User: The DUF4388 domain-containing protein from Dictyoglomus offers a strand edge with backbone groups to satisfy, beside helices that mix greasy and charged side chains. How can one small protein suit both surfaces?

The target sequence is: MFLEGKLEALDFITLISFLTYSNKTGILEISINHNEGLIFIYNGEVYNVYYNKRWGKDALFEIVLYEYIDFCFIEGNYKVERKIWDRSEKIILELLKDYDERKALELCSVNV

The starting minibinder, 72 residues long, is: QEEKILRSFSFRMRSKGKTMNVTFEALENGEKFSAESDDLSEKDRKDAAQLSALLASRPEDRKEALIALFSQ

Predicted complex (target, then binder):
């Protein structure tokens, strides 16, 4: 299976949630302002992320900061080191919380 | 030019040489949903339908649905 499209920040969380709940295995490739990111998924578990010269969970939370993301998901089995040990359900809830906190800060930031 | 698009999405799914394209527009006076599909497998059609339903829902409803999926 190959899936491609364009996302906003909450839609990124929605896409990850779909891939997790559907137990997909593959790579979600993203592009943000010509910077590429890779999200590695095995059996619905996000086990590593690369973005902006970083690996792991921090890279994932950086991606959620951006509102416009081009994406492509490619089913396959890739051999990359596991660097995220949290269960994906927990990660998704943390991403939703982080998104809400960011939006609250943006609403409090009037025009700077 | 007559109706304002409030939100939209599109995606393409390819599997075993078969393709599906989905587009969605939420307008002031209704929604437009279009799907063009080859004969995809039942699994791939179900996946595309599930993803389409999630993305077509209103953003405020989507967050609650996601929380419910993972917070039993």
């Amino acid at each position: 299976m190959f899936l491609e499209g364009k996302l906003e920040a909450l839609d990124f969380i929605t896409l990850i949630s779909f891939l997790t709940y559907s137990n997909k295995t593959g790579i979600l490739e993203i592009s943000i302002n010509h910077n590429e990111g890779l999200i590695f998924i095995y059996n619905g578990e996000v086990y590593n992320v690369y973005y902006n010269k970083r690996w792991g969970k921090d890279a994932l939370f950086e991606i959620v900061l951006y509102e416009y993301i081009d994406f492509c998901f490619i089913e396959g089995n890739y051999k990359v080191e596991r660097k995220i040990w949290d269960r994906s359900e927990k990660i998704i809830l943390e991403l939703l919380k982080d998104y809400d906190e960011r939006k609250a800060l943006e609403l409090c930031s009037v025009n700077v | 030019q007559e109706e304002k698009i409030l939100r939209s999405f599109s995606f393409r799914m390819r599997s075993k040489g078969k393709t599906m394209n989905v587009t969605f527009e939420a307008l002031e006076n209704g929604e437009k949903f279009s799907a063009e599909s080859d004969d995809l497998s039942e699994k791939d059609r179900k996946d595309a339908a599930q993803l389409s339903a999630l993305l077509a829902s209103r953003p405020e409803d989507r967050k609650e649905a996601l929380i419910a999926l993972f917070s039993q």

Model: Every structure and binding effect here comes from computation, not measurement. The binder's first strand pairs with target F2 and E4 and lays side chains against target M1 and L3. Its first helix covers target F18, while its second runs across target T14, Y21, I92 and L96. Salt bridges reach target E4, D11, K24 and D100.

User: What does the binder edit L66->E do?

Model: L66, in the second helix, rests against target T14 and L96. The candidate is predicted to bind about as well as the start, which remains the running best. E66 gives up target L96 but hydrogen bonds to target T14 and S17. Elsewhere, binder P59 meets target L10 and binder L54 leaves target F18. The new bonds to hydroxyl groups may offset the lost greasy contact.

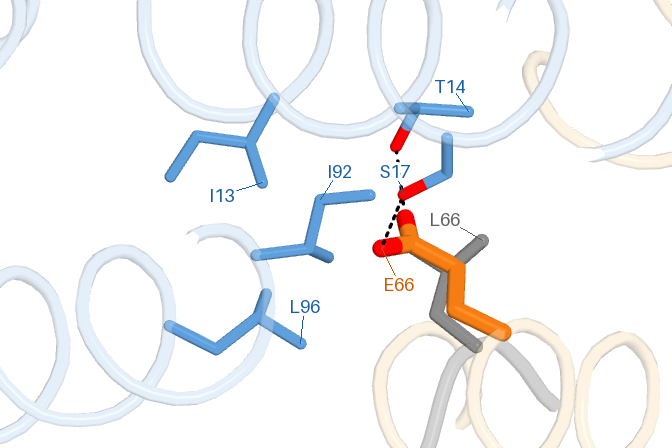
Binder L66->E is shown with the old side chain gray, the new one orange, and target I13, T14, S17, I92 and L96 blue. Dashes in these pictures mark polar contacts in a single prediction; the text counts only contacts that most of the models share.

User: What about L51->E with K63->Y?

Model: L51, in the first helix, touches target L3 and F18. K63, in the second, lies along target L96 and forms a salt bridge with target D100. The pair is expected to hurt greatly and is dropped. No reliable bound arrangement emerges. Burying a carboxylate and removing a salt bridge could both be costly, but their effects cannot be separated.

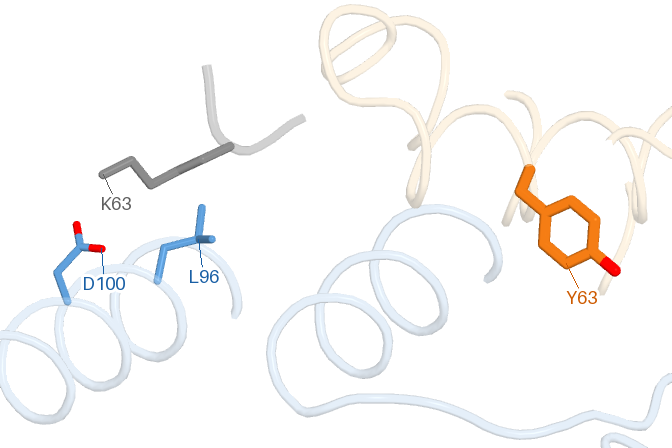
Binder K63->Y is laid onto the earlier design's pose beside target L96 and D100.

User: And R62->H?

Model: R62, in the second helix, pairs its charge with target D11 and touches target T14. This candidate is predicted to bind more weakly, so arginine stays. H62 contacts only target L10. Histidine is shorter and mostly neutral, which probably makes it a poor partner for the aspartate.

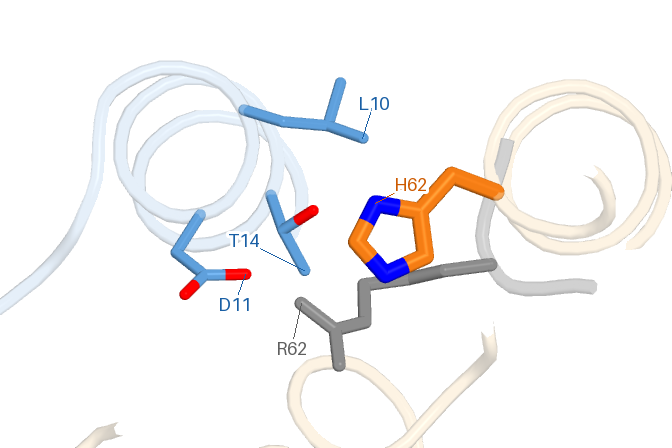
Binder R62->H appears with target L10, D11 and T14.

User: How does D47->L fare?

Model: D47, in the first helix, touches target F18 and forms a salt bridge with target K24. The calculation finds little difference, and the start is still the running best. L47 leans on both residues, so nonpolar contact with the ring and the lysine's carbon chain may replace the charge pair.

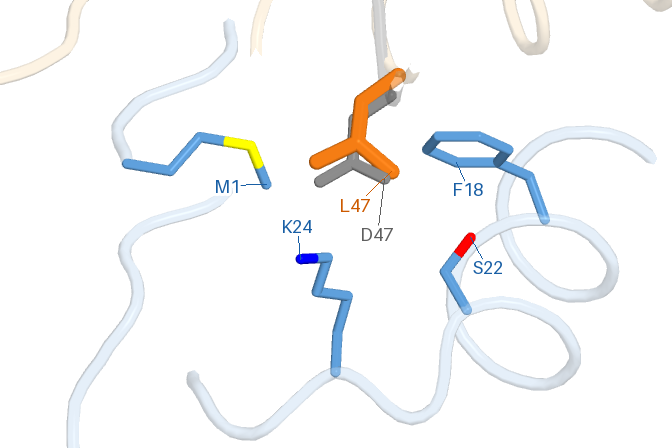
Binder D47->L is drawn among target M1, F18, S22 and K24.

User: What happens with M13->L and K63->R together?

Model: M13, on the first strand, sits against target M1 and L3, while K63 engages target L96 and D100. The candidate is predicted to bind more tightly and becomes the running best. L13 keeps the methionine's partners. R63 keeps the lysine's and adds a hydrogen bond to the backbone of target L96. Arginine's extra donors or leucine's lower flexibility might help, though neither edit is isolated.

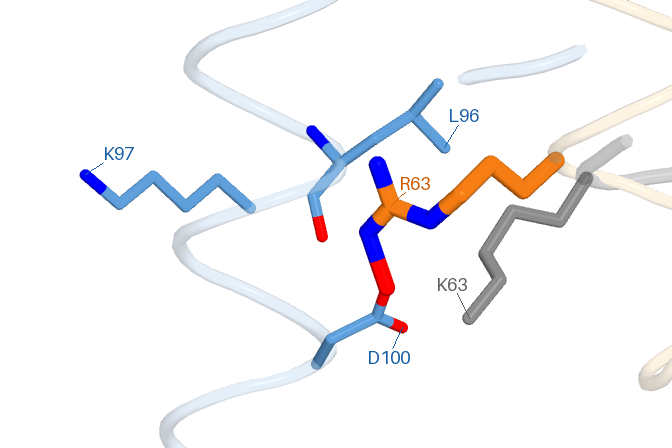
Binder K63->R is shown near target L96, K97 and D100.

User: What about S10->Y, R14->E and S57->V?

Model: On the first strand, S10 shares a backbone hydrogen bond with target K6. R14 does likewise with target F2 and rests against it, but in the running best it lacks its original salt bridge to target E4. S57, in a loop, has no lasting target contact. The combination is favored by the calculation, and all three edits carry forward. Both backbone bonds persist, Y10 adds contact with target G5, and V57 still has no steady partner. The ring's added surface is one possible reason, but no single edit can take credit.

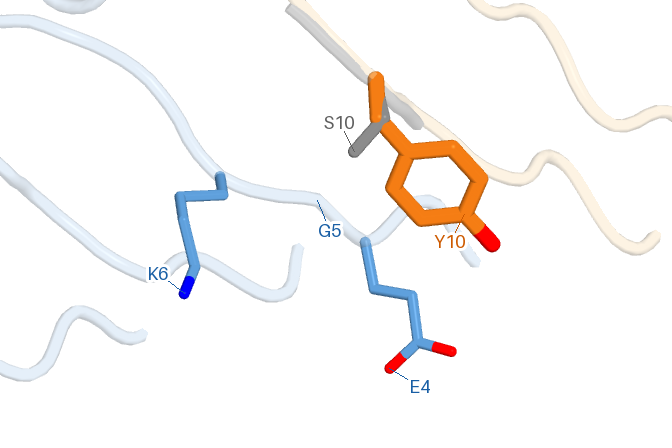
Binder S10->Y appears alongside target E4, G5 and K6.

User: And Y10->S with R62->K?

Model: Y10 covers target G5, and R62 now touches target L10, pairs with D11 and hydrogen bonds to T14. Predicted binding is essentially unchanged, so the running best keeps Y10 and R62. The contacts with target G5 and T14 disappear, but K62 retains target L10 and D11. Alongside the histidine result, this suggests that positive charge matters most at binder position 62. It also casts doubt on tyrosine as the source of the previous gain.

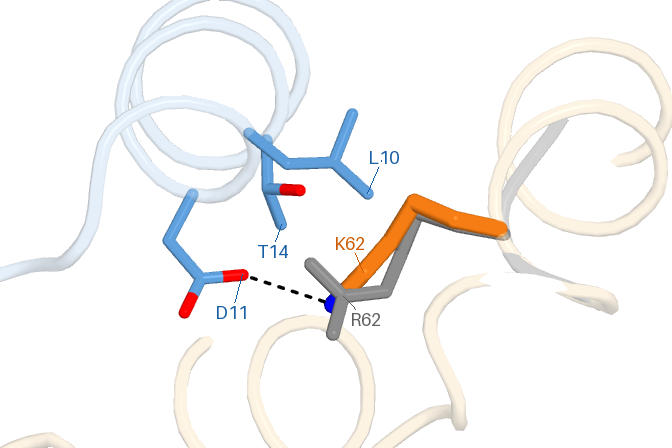
Binder R62->K is drawn with target L10, D11 and T14.

User: What do S8->A and D47->P do?

Model: S8, on the first strand, grazes target D11, and D47 meets target F18 and K24. Together the edits are predicted to weaken binding sharply, and neither is kept. A8 has no steady contact, P47 keeps only target F18, and binder Y10 loses target G5 and K6. Since leucine is tolerated at position 47, the missing salt bridge seems an insufficient explanation. Proline may distort the helix, although a contribution from A8 remains possible.

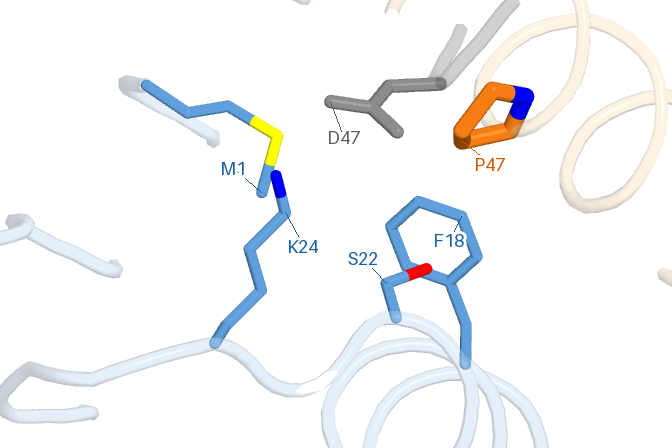
Binder D47->P is shown among target M1, F18, S22 and K24.

User: How about L54->I?

Model: L54, in the first helix, lies against target F18. The edit is strongly disfavored by the calculation, so leucine stays. I54 touches target T14 instead, and binder L69 loses target S17. Isoleucine branches next to the backbone, which may spoil the fit of the helices. Losing the F18 contact is probably not the whole story, because the L66->E candidate loses it without penalty.

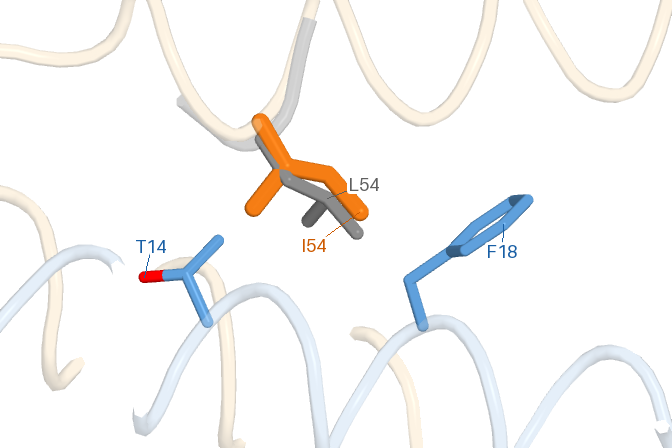
Binder L54->I appears with target T14 and F18.

User: What does E14->K do?

Model: E14 rests on target F2 and bonds to its backbone. The edit is expected to help, and this candidate becomes the running best. K14 keeps those contacts and forms a salt bridge with target E4, although binder Y10 loses its bond to target K6 and binder L69 leaves target S17. A positive charge likely suits the nearby glutamate better, which suggests that R14->E was a passenger in its earlier combination.

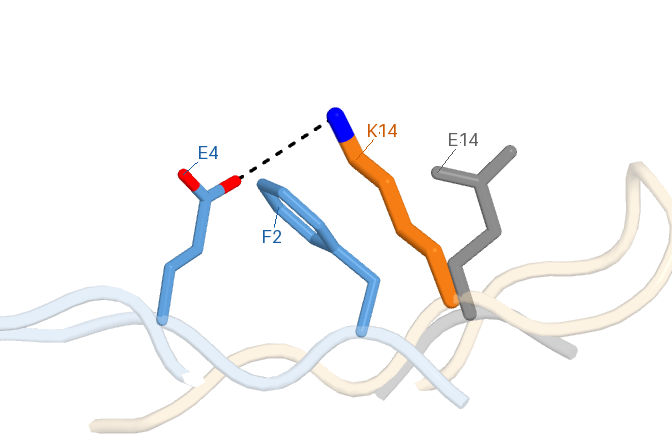
Binder E14->K is drawn beside target F2 and E4.

User: And R63->Q?

Model: R63 lies along target L96 and pairs with target D100. The candidate is predicted to bind far more weakly and is set aside. Q63 only brushes target S17, Y21, I92, L93 and L96. Binder R62 loses target L10, binder L66 loses target T14 and L96, and binder F70 picks up target F18 and S22. The second helix appears to shift, perhaps because the salt bridge normally holds it in place.

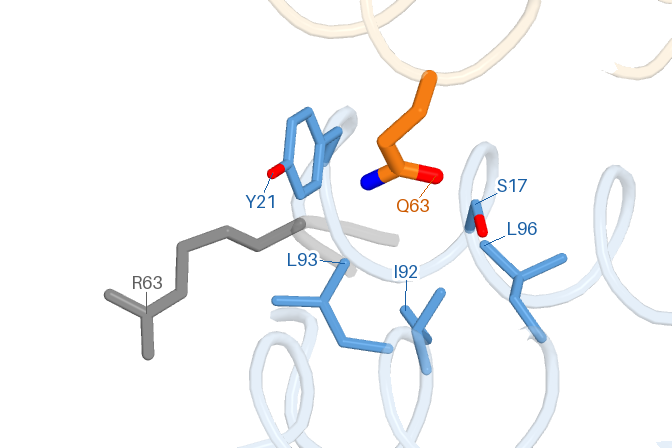
Binder R63->Q is shown near target S17, Y21, I92, L93 and L96, with the old binder laid onto the new pose.

User: What about S8->G, R63->W and I67->V?

Model: S8 skims target D11, R63 engages target L96 and D100, and I67, also in the second helix, touches target L93. These edits are expected to hurt badly, leaving the running best unchanged. G8 still skims target D11, W63 settles against target Y21, E89 and L93, and V67 has no steady partner. Binder R62, L66 and F70 rearrange much as they do with Q63. That resemblance points to the lost charge, without clearing the other edits.

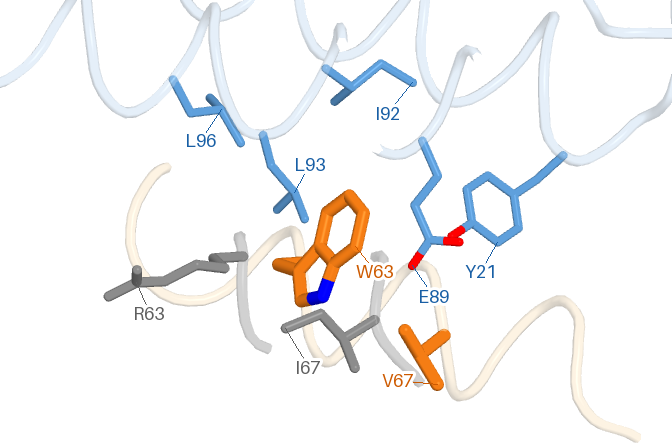
Binder R63->W and I67->V appear near target Y21, E89, I92, L93 and L96, with the old binder laid onto the new pose.

User: How does F70->N fare?

Model: F70, late in the second helix, nestles among target S17, T20, Y21, E89 and I92. The edit is predicted to weaken binding and is not kept. N70 hydrogen bonds to target S17 and still touches E89 and I92, but loses T20 and Y21. Binder L66 also leaves target S17. The polar bond probably cannot repay the ring's broad coverage.

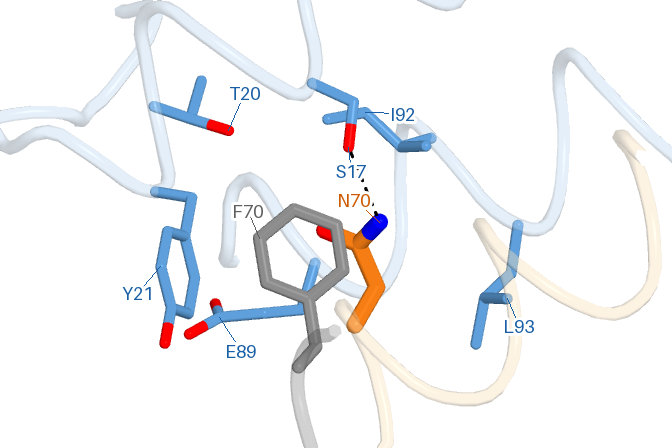
Binder F70->N is drawn among target S17, T20, Y21, E89, I92 and L93.

User: What happens with F11->K and L13->T?

Model: Both strand residues lie against target L3, and L13 also reaches target M1. The calculation heavily disfavors the pair, so it is discarded. The binder's placement is too uncertain to assign new contacts. Polar side chains presumably suit this greasy patch poorly, though either edit could dominate.

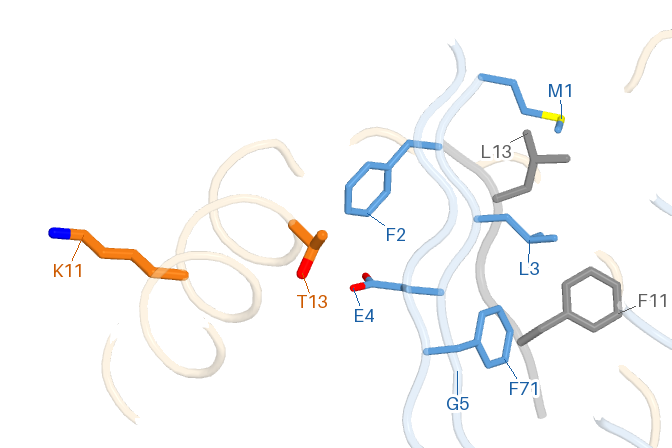
Binder F11->K and L13->T are laid onto the earlier design's pose by target M1, F2, L3, E4, G5 and F71.

User: And R12->Y?

Model: R12, on the same strand, lies against target E4, bonding to its backbone and pairing with its charge. The candidate is predicted to bind much more weakly, and arginine stays. There is no trustworthy model of the complex to inspect. Tyrosine could in principle keep the backbone bond, so lost charge or an awkward ring is the likelier cause.

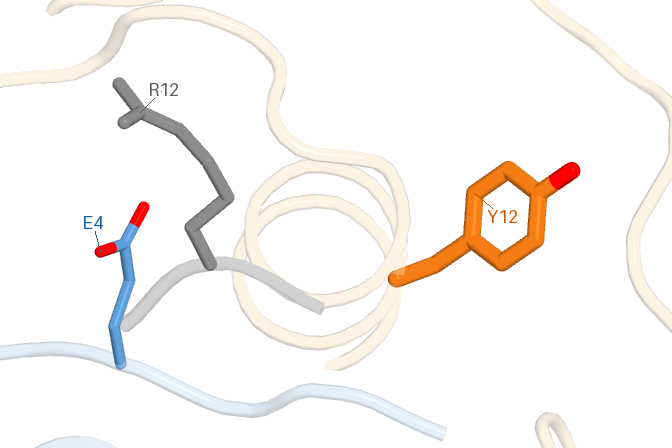
Binder R12->Y is laid onto the earlier design's pose next to target E4.

User: What about L13->G, L66->V and F70->K?

Model: L13 covers target M1 and L3, L66 touches target T14, S17 and L96, and F70 occupies the patch around target Y21 and I92. The set is expected to hurt severely and is rejected. No dependable binding geometry results. Stripping nonpolar surface from both strand and helix is a plausible cause, with each edit's share unknown.

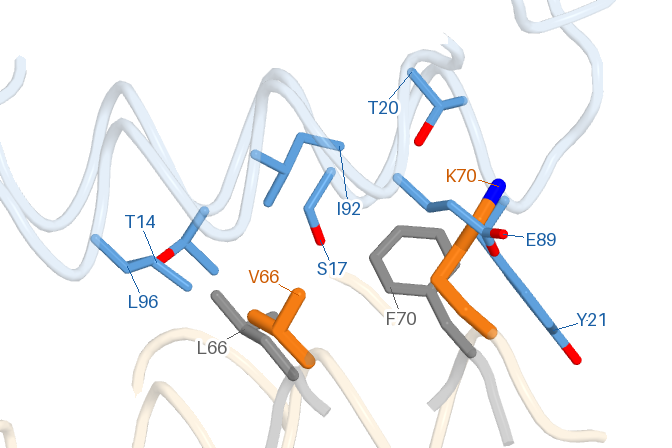
Binder L66->V and F70->K are shown with target T14, S17, T20, Y21, E89, I92 and L96.

User: What does L66->I do?

Model: L66 sits against target T14, S17 and L96. The edit is disfavored by the calculation, so leucine remains. I66 touches the same residues, while binder L69 gains target S17 and binder K14 loses its salt bridge to target E4. The local contacts do not explain the result. Since glutamate is tolerated here in the starting design, branching beside the helix backbone may be the difficulty.

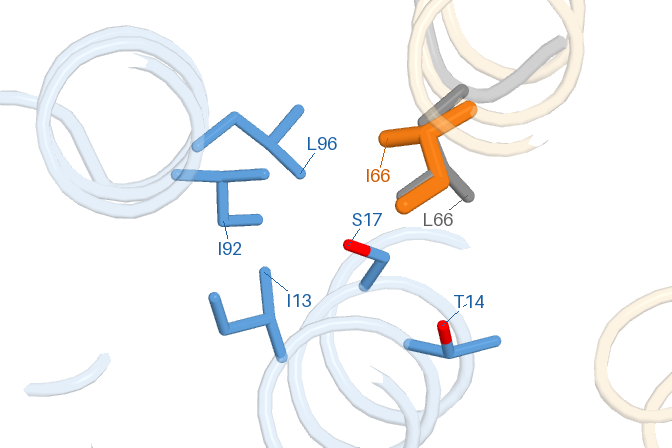
Binder L66->I appears with target I13, T14, S17, I92 and L96.

User: Which design is best overall?

Model: It is the running best after E14->K: QEEKILRSFYFRLKSKGKTMNVTFEALENGEKFSAESDDLSEKDRKDAAQLSALLAVRPEDRREALIALFSQ

Relative to the start, it carries S10->Y, M13->L, R14->K, S57->V and K63->R. It is predicted to bind far more tightly, with a confidently modelled interface.

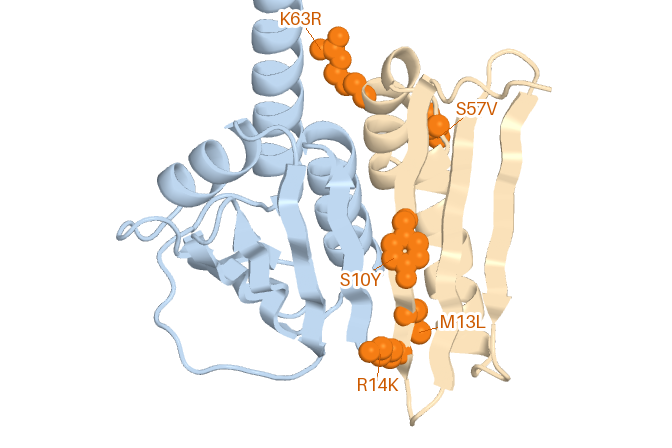
The whole final complex shows the target in pale blue and the binder in pale orange, with side chains that differ from the start as orange spheres.

User: What does this target want from a binder?

Model: The predictions favor a paired strand with alternating chemistry: nonpolar F11 and L13 against the target's M1 and L3 patch, and positive R12 and K14 toward target E4. In the binder's helices, they favor leucines at 51 and 54 over target F18, and phenylalanine at 70 against target Y21 and I92. They also favor long positive side chains at 62 and 63, facing target D11 and D100.

Binder positions 47 and 66 allow some exchange between polar and nonpolar contact. The calculation disfavors isoleucine at 54 or 66, the neutral replacements tried at 12, 62 and 63, and a small polar residue at 70. On the less certain evidence of combined edits, it also argues against proline at 47 and polar side chains at 11, 13 and 51.